Biochemist: The target is an alpha/beta hydrolase from Actinomycetes: MIQRKDVQFRADGAVQLRGWLFLPDGPGPHPAITMAHGYAAAKEHGLEPFARAFAESGFVVLVHDHRGFGASDGRPRQDVDPWRQIADWRRATSFLESLPEV

The starting nanobody, numbered sequentially, is: QVQLVESGGSLVQPGGSLRLSCAASGRIGGIYYNGWFRQAPGKEREFVAAISWKTGTPNYADSAKGRFTLSRDNTKNTVYLQMNSLKPDDTAVYYCAALELGAGGPVYIAETYWGQGTQVTVSS

Modelled complex:
């Protein structure tokens, strides 16, 4: 069974974003997928089955909590900021690109 | 954008069967997974089943295994959830979901889409 690992990475404004990393078996490099929870949906348990399925297909998968939600930093809580979220997606992508398995 | 339209929700007796449909339309070429979640009153939305559009391989939650079957009609861009041996605990709004991968790589951003839901009620 692929292990779910807690991870974090720095985003703009000294905010840490936190989430789960799923590493596929086998030698790299692997393609990667980043995803996040929907605001109206149940938190991380809604995406875990998808993340595991992708990892079993050979992807490194990052599932993060959006800024201001769940385990991620950010204030005000539960505030949606589309411009910062665009930057946060770029940070999530950069985090994955930095991994030796990608 | 991807639009998802559910149908087939109904009132059934315990032990009964029901077939849900989810039709996908719009920019569907990037859809990788399509499937079903459900939400009972006062509970969190939970995974039921999903199928890969690429491989056709289904994946089921433990609560669905052996009772529910997910299938796909590629010509209609529609997934079906056949639900057998229904129990009162299966009562929920059932939501269709799709997971799309964006263009590019080697790092892809996944986007999720949700339908508006269809009510399933299992009651004697």
């Amino acid at each position: 069974m692929i292990q779910r690992k807690d991870v974090q990475f720095r985003a703009d404004g000294a905010v840490q974003l936190r989430g789960w990393l799923f590493l596929p078996d086998g030698p790299g490099p692997h393609p990667a997928i980043t995803m996040a929870h929907g605001y109206a949906a149940a938190k991380e348990h809604g995406l875990e089955p998808f993340a595991r399925a992708f990892a079993e297909s050979g992807f490194v998968v990052l599932v993060h909590d959006h800024r201001g939600f769940g385990a991620s930093d950010g204030r005000p809580r539960q505030d949606v900021d589309p411009w910062r979220q665009i930057a946060d997606w770029r940070r999530a992508t950069s985090f994955l690109e930095s991994l030796p398995e990608v | 954008q991807v639009q998802l339209v559910e149908s087939g929700g109904s009132l059934v007796q315990p032990g009964g069967s029901l077939r849900l449909s989810c039709a996908a339309s719009g920019r569907i070429g990037g859809i990788y997974y399509n499937g079903w979640f459900r939400q009972a009153p006062g509970k969190e939305r939970e995974f039921v089943a999903a199928i890969s559009w690429k491989t056709g391989t289904p994946n089921y939650a433990d609560s669905a295994k052996g009772r529910f079957t997910l299938s796909r009609d590629n010509t209609k861009n529609t997934v079906y959830l056949q639900m057998n041996s229904l129990k009162p605990d299966d009562t929920a709004v059932y939501y269709c979901a799709a997971l799309e991968l964006g263009a590019g790589g080697p790092v892809y951003i996944a986007e999720t889409y949700w339908g508006q839901g269809t009510q399933v009620t299992v009651s004697s």

Structural biologist: All structures and binding effects here are computed, not measured, and may be mistaken.

Biochemist: What do the nanobody replacements Y33V, N59Y and V107F do?

Structural biologist: Predicted affinity falls sharply, and no reliable pose emerges. Originally, CDR1's Tyr33 rests on target Phe50, Ala53 and Phe54, CDR2's Asn59 has no stable contact, and CDR3's Val107 nestles among target Ala32, Thr93, Leu96 and Glu97. Phenylalanine may overfill that niche.

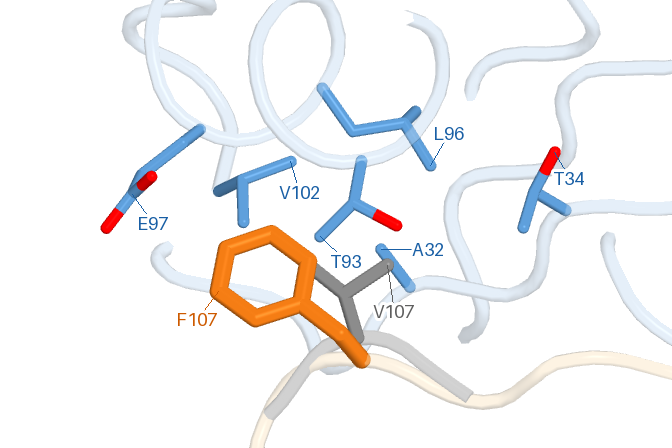
V107F near target Ala32, Thr93, Leu96 and Glu97, with the old side chain gray, the new orange and the target blue. The close-ups each come from a single predicted structure, whose polar contacts are dashed; the text goes by what most predictions agree on, which may be fewer bonds.

Biochemist: And Y33F, P106D and Y108W?

Structural biologist: This mutant is inferior by the score. Phe33 keeps tyrosine's contacts, and CDR3's Asp106 and Trp108 retain their backbone hydrogen bonds to the target strand. However, Trp108 loses target Phe59, which may contribute.

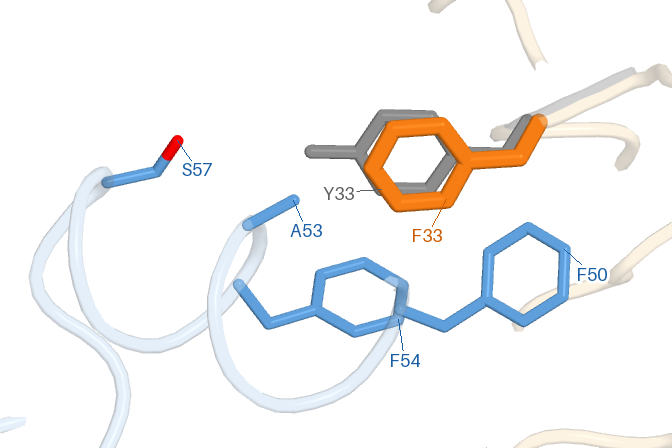
Y33F beside target Phe50, Ala53 and Phe54.

Biochemist: What about Y33F with L101Y and Y108N?

Structural biologist: They are computed to be strongly unfavorable, leaving the complex uncertain. In the starting design, CDR3's Leu101 bridges target Ile33 and Phe54, while Tyr108 covers target Phe59. Added polarity may suit these greasy surfaces poorly.

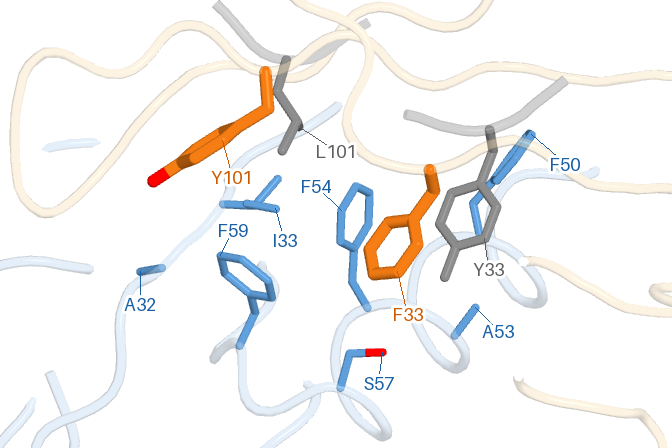
Y33F and L101Y near target Ile33, Phe50 and Phe54.

Biochemist: Suppose we combine Y32I, Y33F and L99W.

Structural biologist: That is expected to reduce affinity. The CDR1 residues keep their partners, but CDR3 position 99 trades target Phe54 for Met35 and Leu47, retaining Phe50. Tryptophan may be too large to sit between the phenylalanines as leucine does.

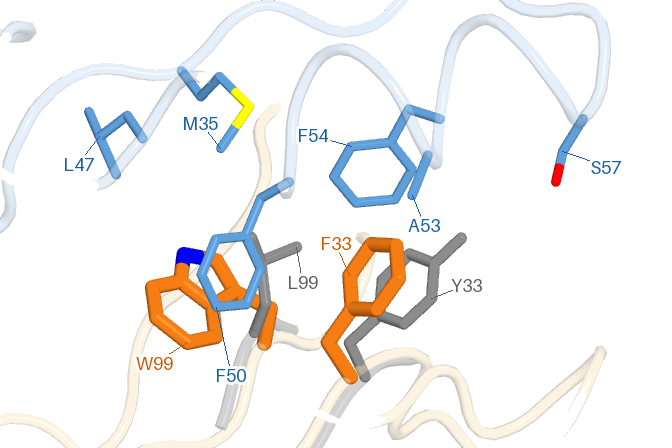
Y33F and L99W with target Met35, Leu47, Phe50 and Phe54.

Biochemist: How do A50V and A110V fare?

Structural biologist: Predicted affinity falls. CDR2's Val50 presses on target Phe50, which alanine only grazed, and CDR3's Val110 adds target Ile33 and Phe54. Yet binder Leu101 loses target Phe54, so the extra bulk may displace a useful neighbor.

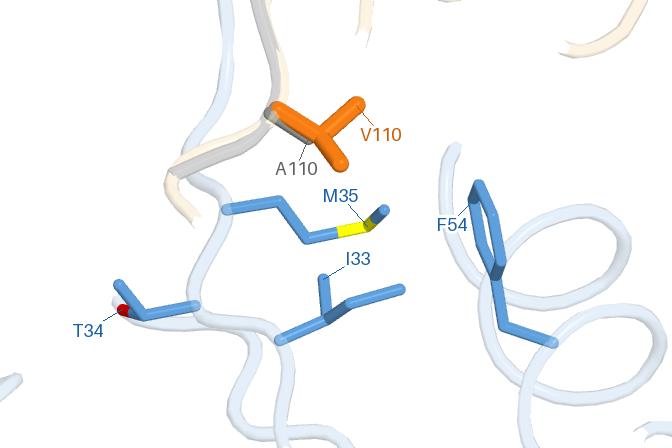
A110V among target Ile33, Met35 and Phe54.

Biochemist: What happens with Y33M, L99I and P106R?

Structural biologist: Predicted affinity rises, and this becomes the running best. Met33 and Ile99 preserve the hydrophobic contacts on the target helix. Arg106 keeps proline's backbone bond to target Ala32, while also lying against Glu97 and hydrogen-bonding to the Val102 backbone. That added reach could help, although no replacement is isolated.

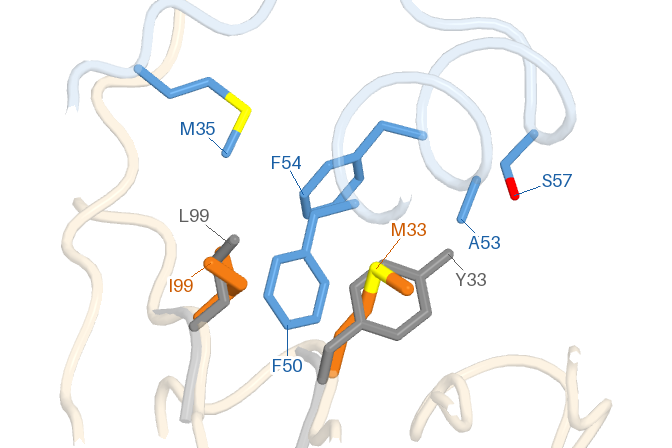
Y33M and L99I against target Phe50, Ala53 and Phe54.

Biochemist: On that background, what of A110L and T112S?

Structural biologist: The pair is far inferior by the score, with no dependable pose. Binder Ala110 normally bonds to the backbone of target Thr34 and touches Met35; CDR3's Thr112 meets target Leu47. Leucine may crowd the paired backbones.

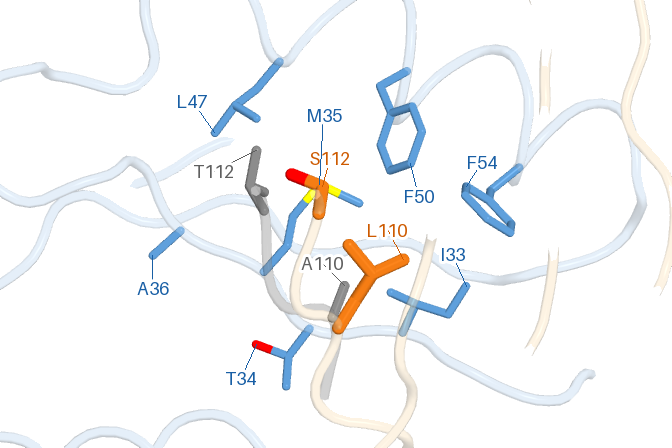
A110L and T112S near target Thr34, Met35 and Leu47.

Biochemist: And I99S, V107T and Y108F?

Structural biologist: They are computed to be unfavorable. Thr107 gains a hydrogen bond to target Glu97 but loses Leu96. Ser99 and Phe108 keep their partners, while target Phe50 exchanges binder Met33 for Thr112. Burying hydroxyls in place of hydrocarbon may cost more than the bond repays.

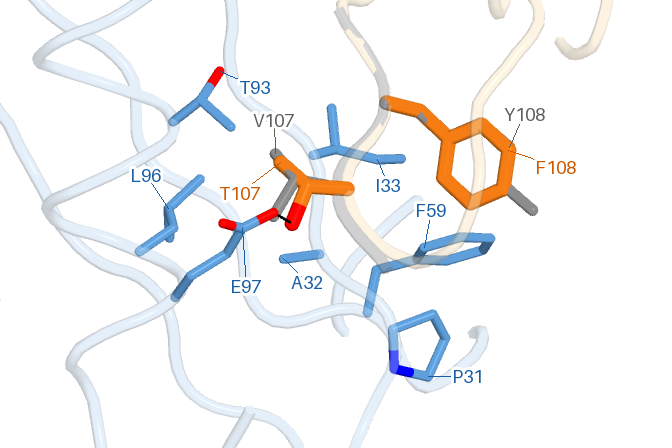
V107T and Y108F with target Phe59, Leu96 and Glu97.

Biochemist: Where do M33R and L101F lead?

Structural biologist: To a steep fall in predicted affinity, without a credible complex. Both original side chains touch target Phe54. Arginine might bury a charge there, and phenylalanine may not fit leucine's space.

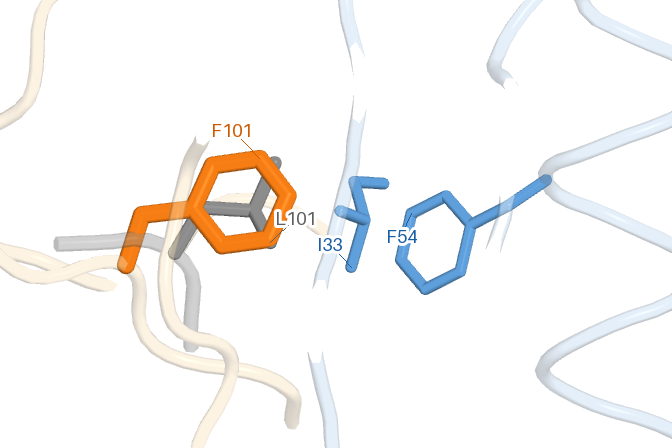
L101F beside target Ile33 and Phe54.

Biochemist: What about V107A with I109S?

Structural biologist: These are expected to reduce affinity. Ala107 loses target Thr93 and Glu97, and CDR3's Ser109 keeps target Trp89 but loses Thr34. Binder Arg106 gains a hydrogen bond to the target Glu97 backbone, apparently too little to offset the thinner packing.

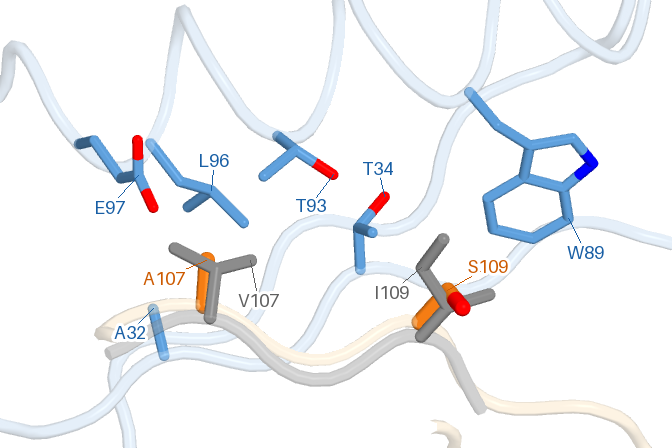
V107A and I109S near target Thr34, Trp89, Thr93 and Glu97.

Biochemist: And Y32T, Y108F and A110G?

Structural biologist: Predicted affinity is essentially unchanged, so the running best stays. Thr32 still touches target Phe54, Phe108 still covers target Phe59, and the backbone bonds persist. Gly110 gives up target Met35 and binder Ile109 loses target Thr34, losses that seem tolerable in this combination.

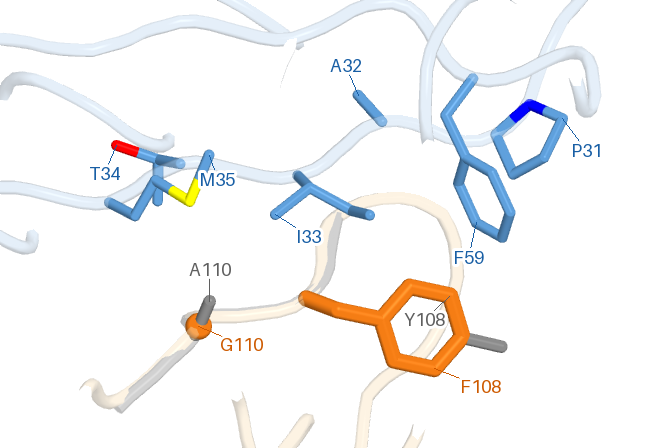
Y108F and A110G with target Thr34, Met35 and Phe59.

Biochemist: How about Y32F, I99T and Y108F?

Structural biologist: That mutant is inferior by the score. Target Phe59 passes from binder residue 108 to Phe32. Thr99 retains target Phe50 and Phe54, but its hydroxyl may suit their rings less than isoleucine's hydrocarbon does.

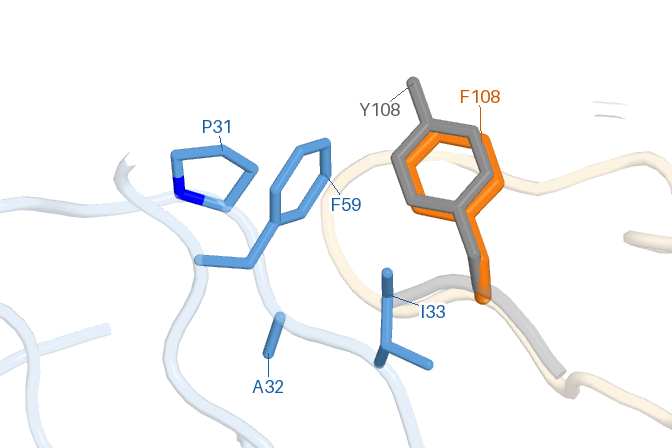
Y108F near target Ala32, Ile33 and Phe59.

Biochemist: What do G35L and L101D do?

Structural biologist: They are computed to be highly unfavorable, and the nanobody cannot be placed reliably. CDR1's Gly35 just brushes target Phe50, where leucine might clash. Asp101 would put a charge against hydrophobic target Ile33 and Phe54.

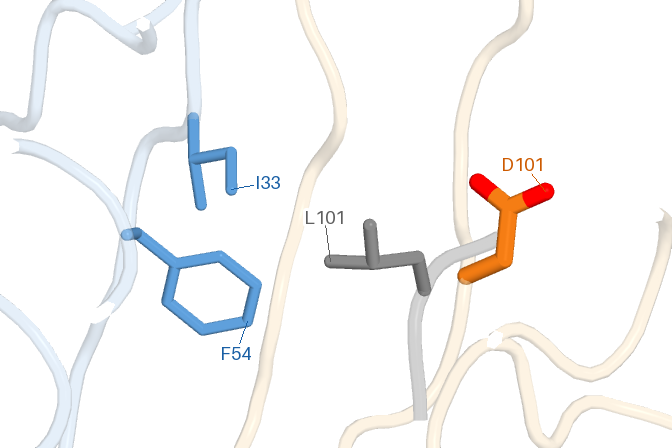
L101D beside target Ile33 and Phe54.

Biochemist: And Y32S, L101E and R106Y?

Structural biologist: Predicted affinity drops greatly, with the binding mode unresolved. Ser32 offers target Phe54 less surface, Glu101 brings charge to the same patch, and tyrosine may not reproduce Arg106's contacts with target Glu97 and Val102. Any could contribute.

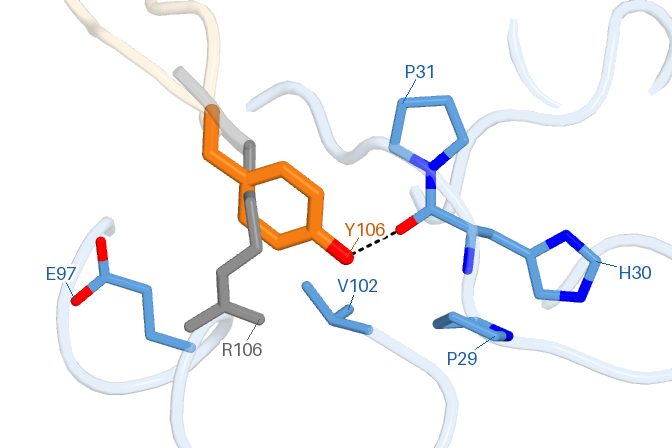
R106Y near target Glu97 and Val102.

Biochemist: What of A50P, L101R and V107A?

Structural biologist: They are expected to reduce affinity severely; no trustworthy pose appears. Pro50, close to target Phe50, could distort the nanobody's strand. Arg101 charges a hydrophobic site, and Ala107 offers less bulk to the target helix around Thr93.

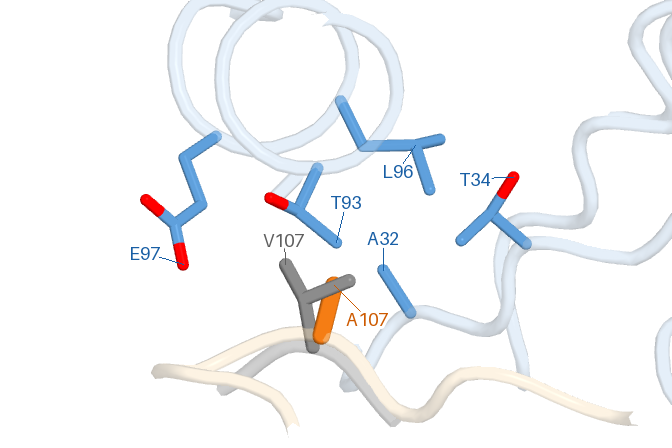
V107A near target Ala32, Thr93, Leu96 and Glu97.

Biochemist: Take M33N, G35A and L101I.

Structural biologist: This mutant is much inferior by the score. Ala35 settles against target Phe50, but Asn33 loses target Phe50 and Ala53 and only skims Phe54. Ile101 loses target Ile33, and binder Val107 leaves target Ala32. Shape, as well as hydrophobicity, probably matters here.

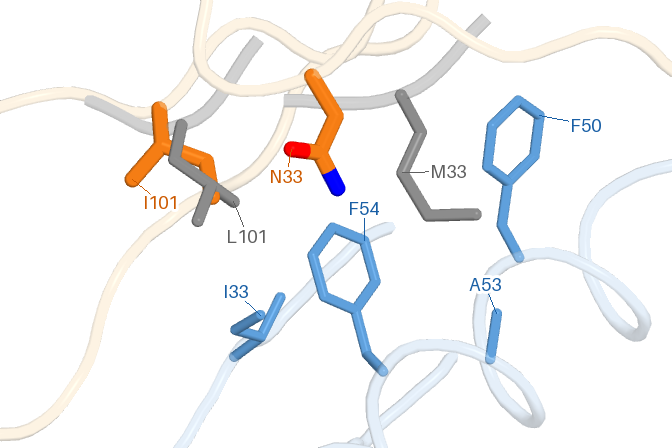
M33N and L101I with target Ile33, Phe50, Ala53 and Phe54.

Biochemist: And I99G with I109F?

Structural biologist: The combination is computed to be unfavorable. Phe109 keeps target Thr34 and Trp89, but Gly99 hardly reaches target Phe50 or Phe54, probably leaving a cavity. The binder's framework also shifts, with Phe37 moving from target Gly46 to Pro49, and Phe47 from target Pro49 to Ala53.

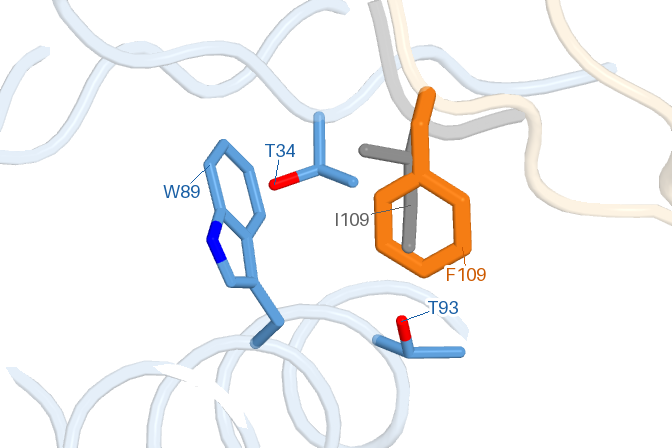
I109F beside target Thr34, Trp89 and Thr93.

Biochemist: How do Y32W and I99V compare?

Structural biologist: They are expected to enhance affinity, and both carry into the new running best. Trp32 keeps target Phe54 and adds Phe59, while Val99 still meets target Phe50 and Phe54. The broader ring may help, though Phe32 reached the same partners in an inferior mutant.

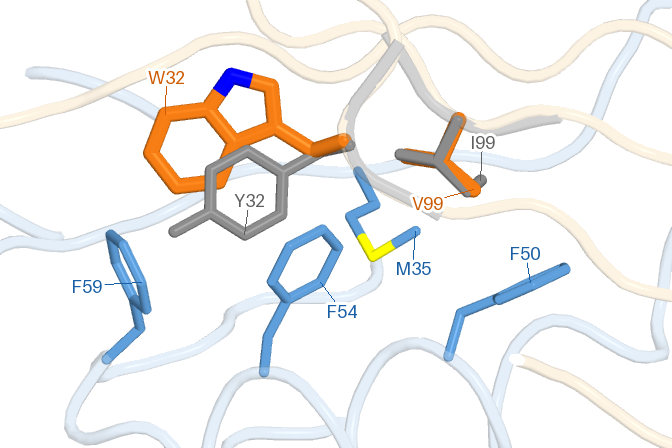
I99V and Y32W with target Phe50, Phe54 and Phe59.

Biochemist: What about S52N, V99I and T112S?

Structural biologist: This mutant is superior by the score and becomes the running best. CDR2's Asn52 hydrogen-bonds to target Ser57, whereas serine had no lasting contact. Ile99 restores a carbon against the same phenylalanines, and Ser112 largely withdraws from target Leu47. The new bond and fuller packing are plausible, inseparable contributors.

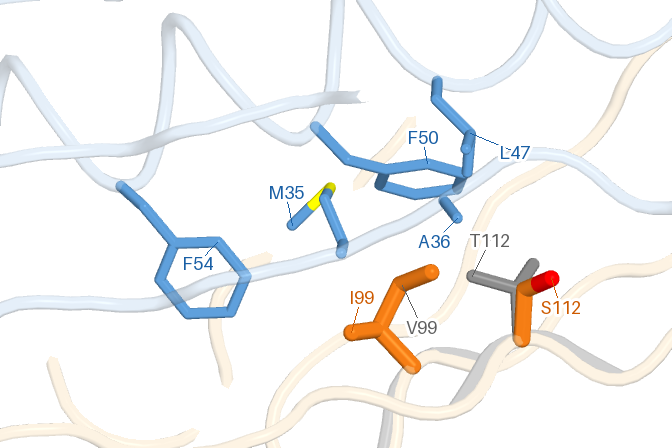
V99I and T112S near target Leu47, Phe50 and Phe54.

Biochemist: Which design is best overall?

Structural biologist: That one, with Y32W, Y33M, S52N, L99I, P106R and T112S. Its interface is confidently modelled, and its predicted affinity far exceeds the starting design's.

Its sequence is: QVQLVESGGSLVQPGGSLRLSCAASGRIGGIWMNGWFRQAPGKEREFVAAINWKTGTPNYADSAKGRFTLSRDNTKNTVYLQMNSLKPDDTAVYYCAAIELGAGGRVYIAESYWGQGTQVTVSS

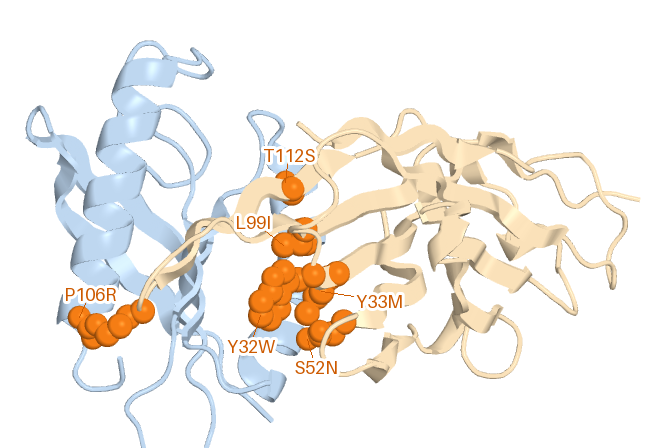
The final complex, with the target pale blue, the binder pale orange and side chains differing from the start as orange spheres.

Biochemist: So what does this target want from a binder?

Structural biologist: The predictions favor hydrophobic coverage of target Phe50, Phe54 and Phe59, using binder Trp32, Met33, Ile99 and Leu101, supported by framework Phe37 and Phe47. They also favor CDR3 backbone bonds from positions 106, 108 and 110 to target Ala32 and Thr34. Along that stretch, binder Val107 and Ile109 supply branched hydrocarbon, 108 an aromatic ring, and 110 stays small. Binder Arg106 and Asn52 add hydrogen bonds at the edges.

The predictions disfavor charged or small polar residues at binder position 33, tryptophan, glycine or polar residues at 99, and added bulk at 35 or 110. Every mutant replacing binder Leu101 fares far worse, though always alongside other replacements, so keeping that leucine is the cautious choice.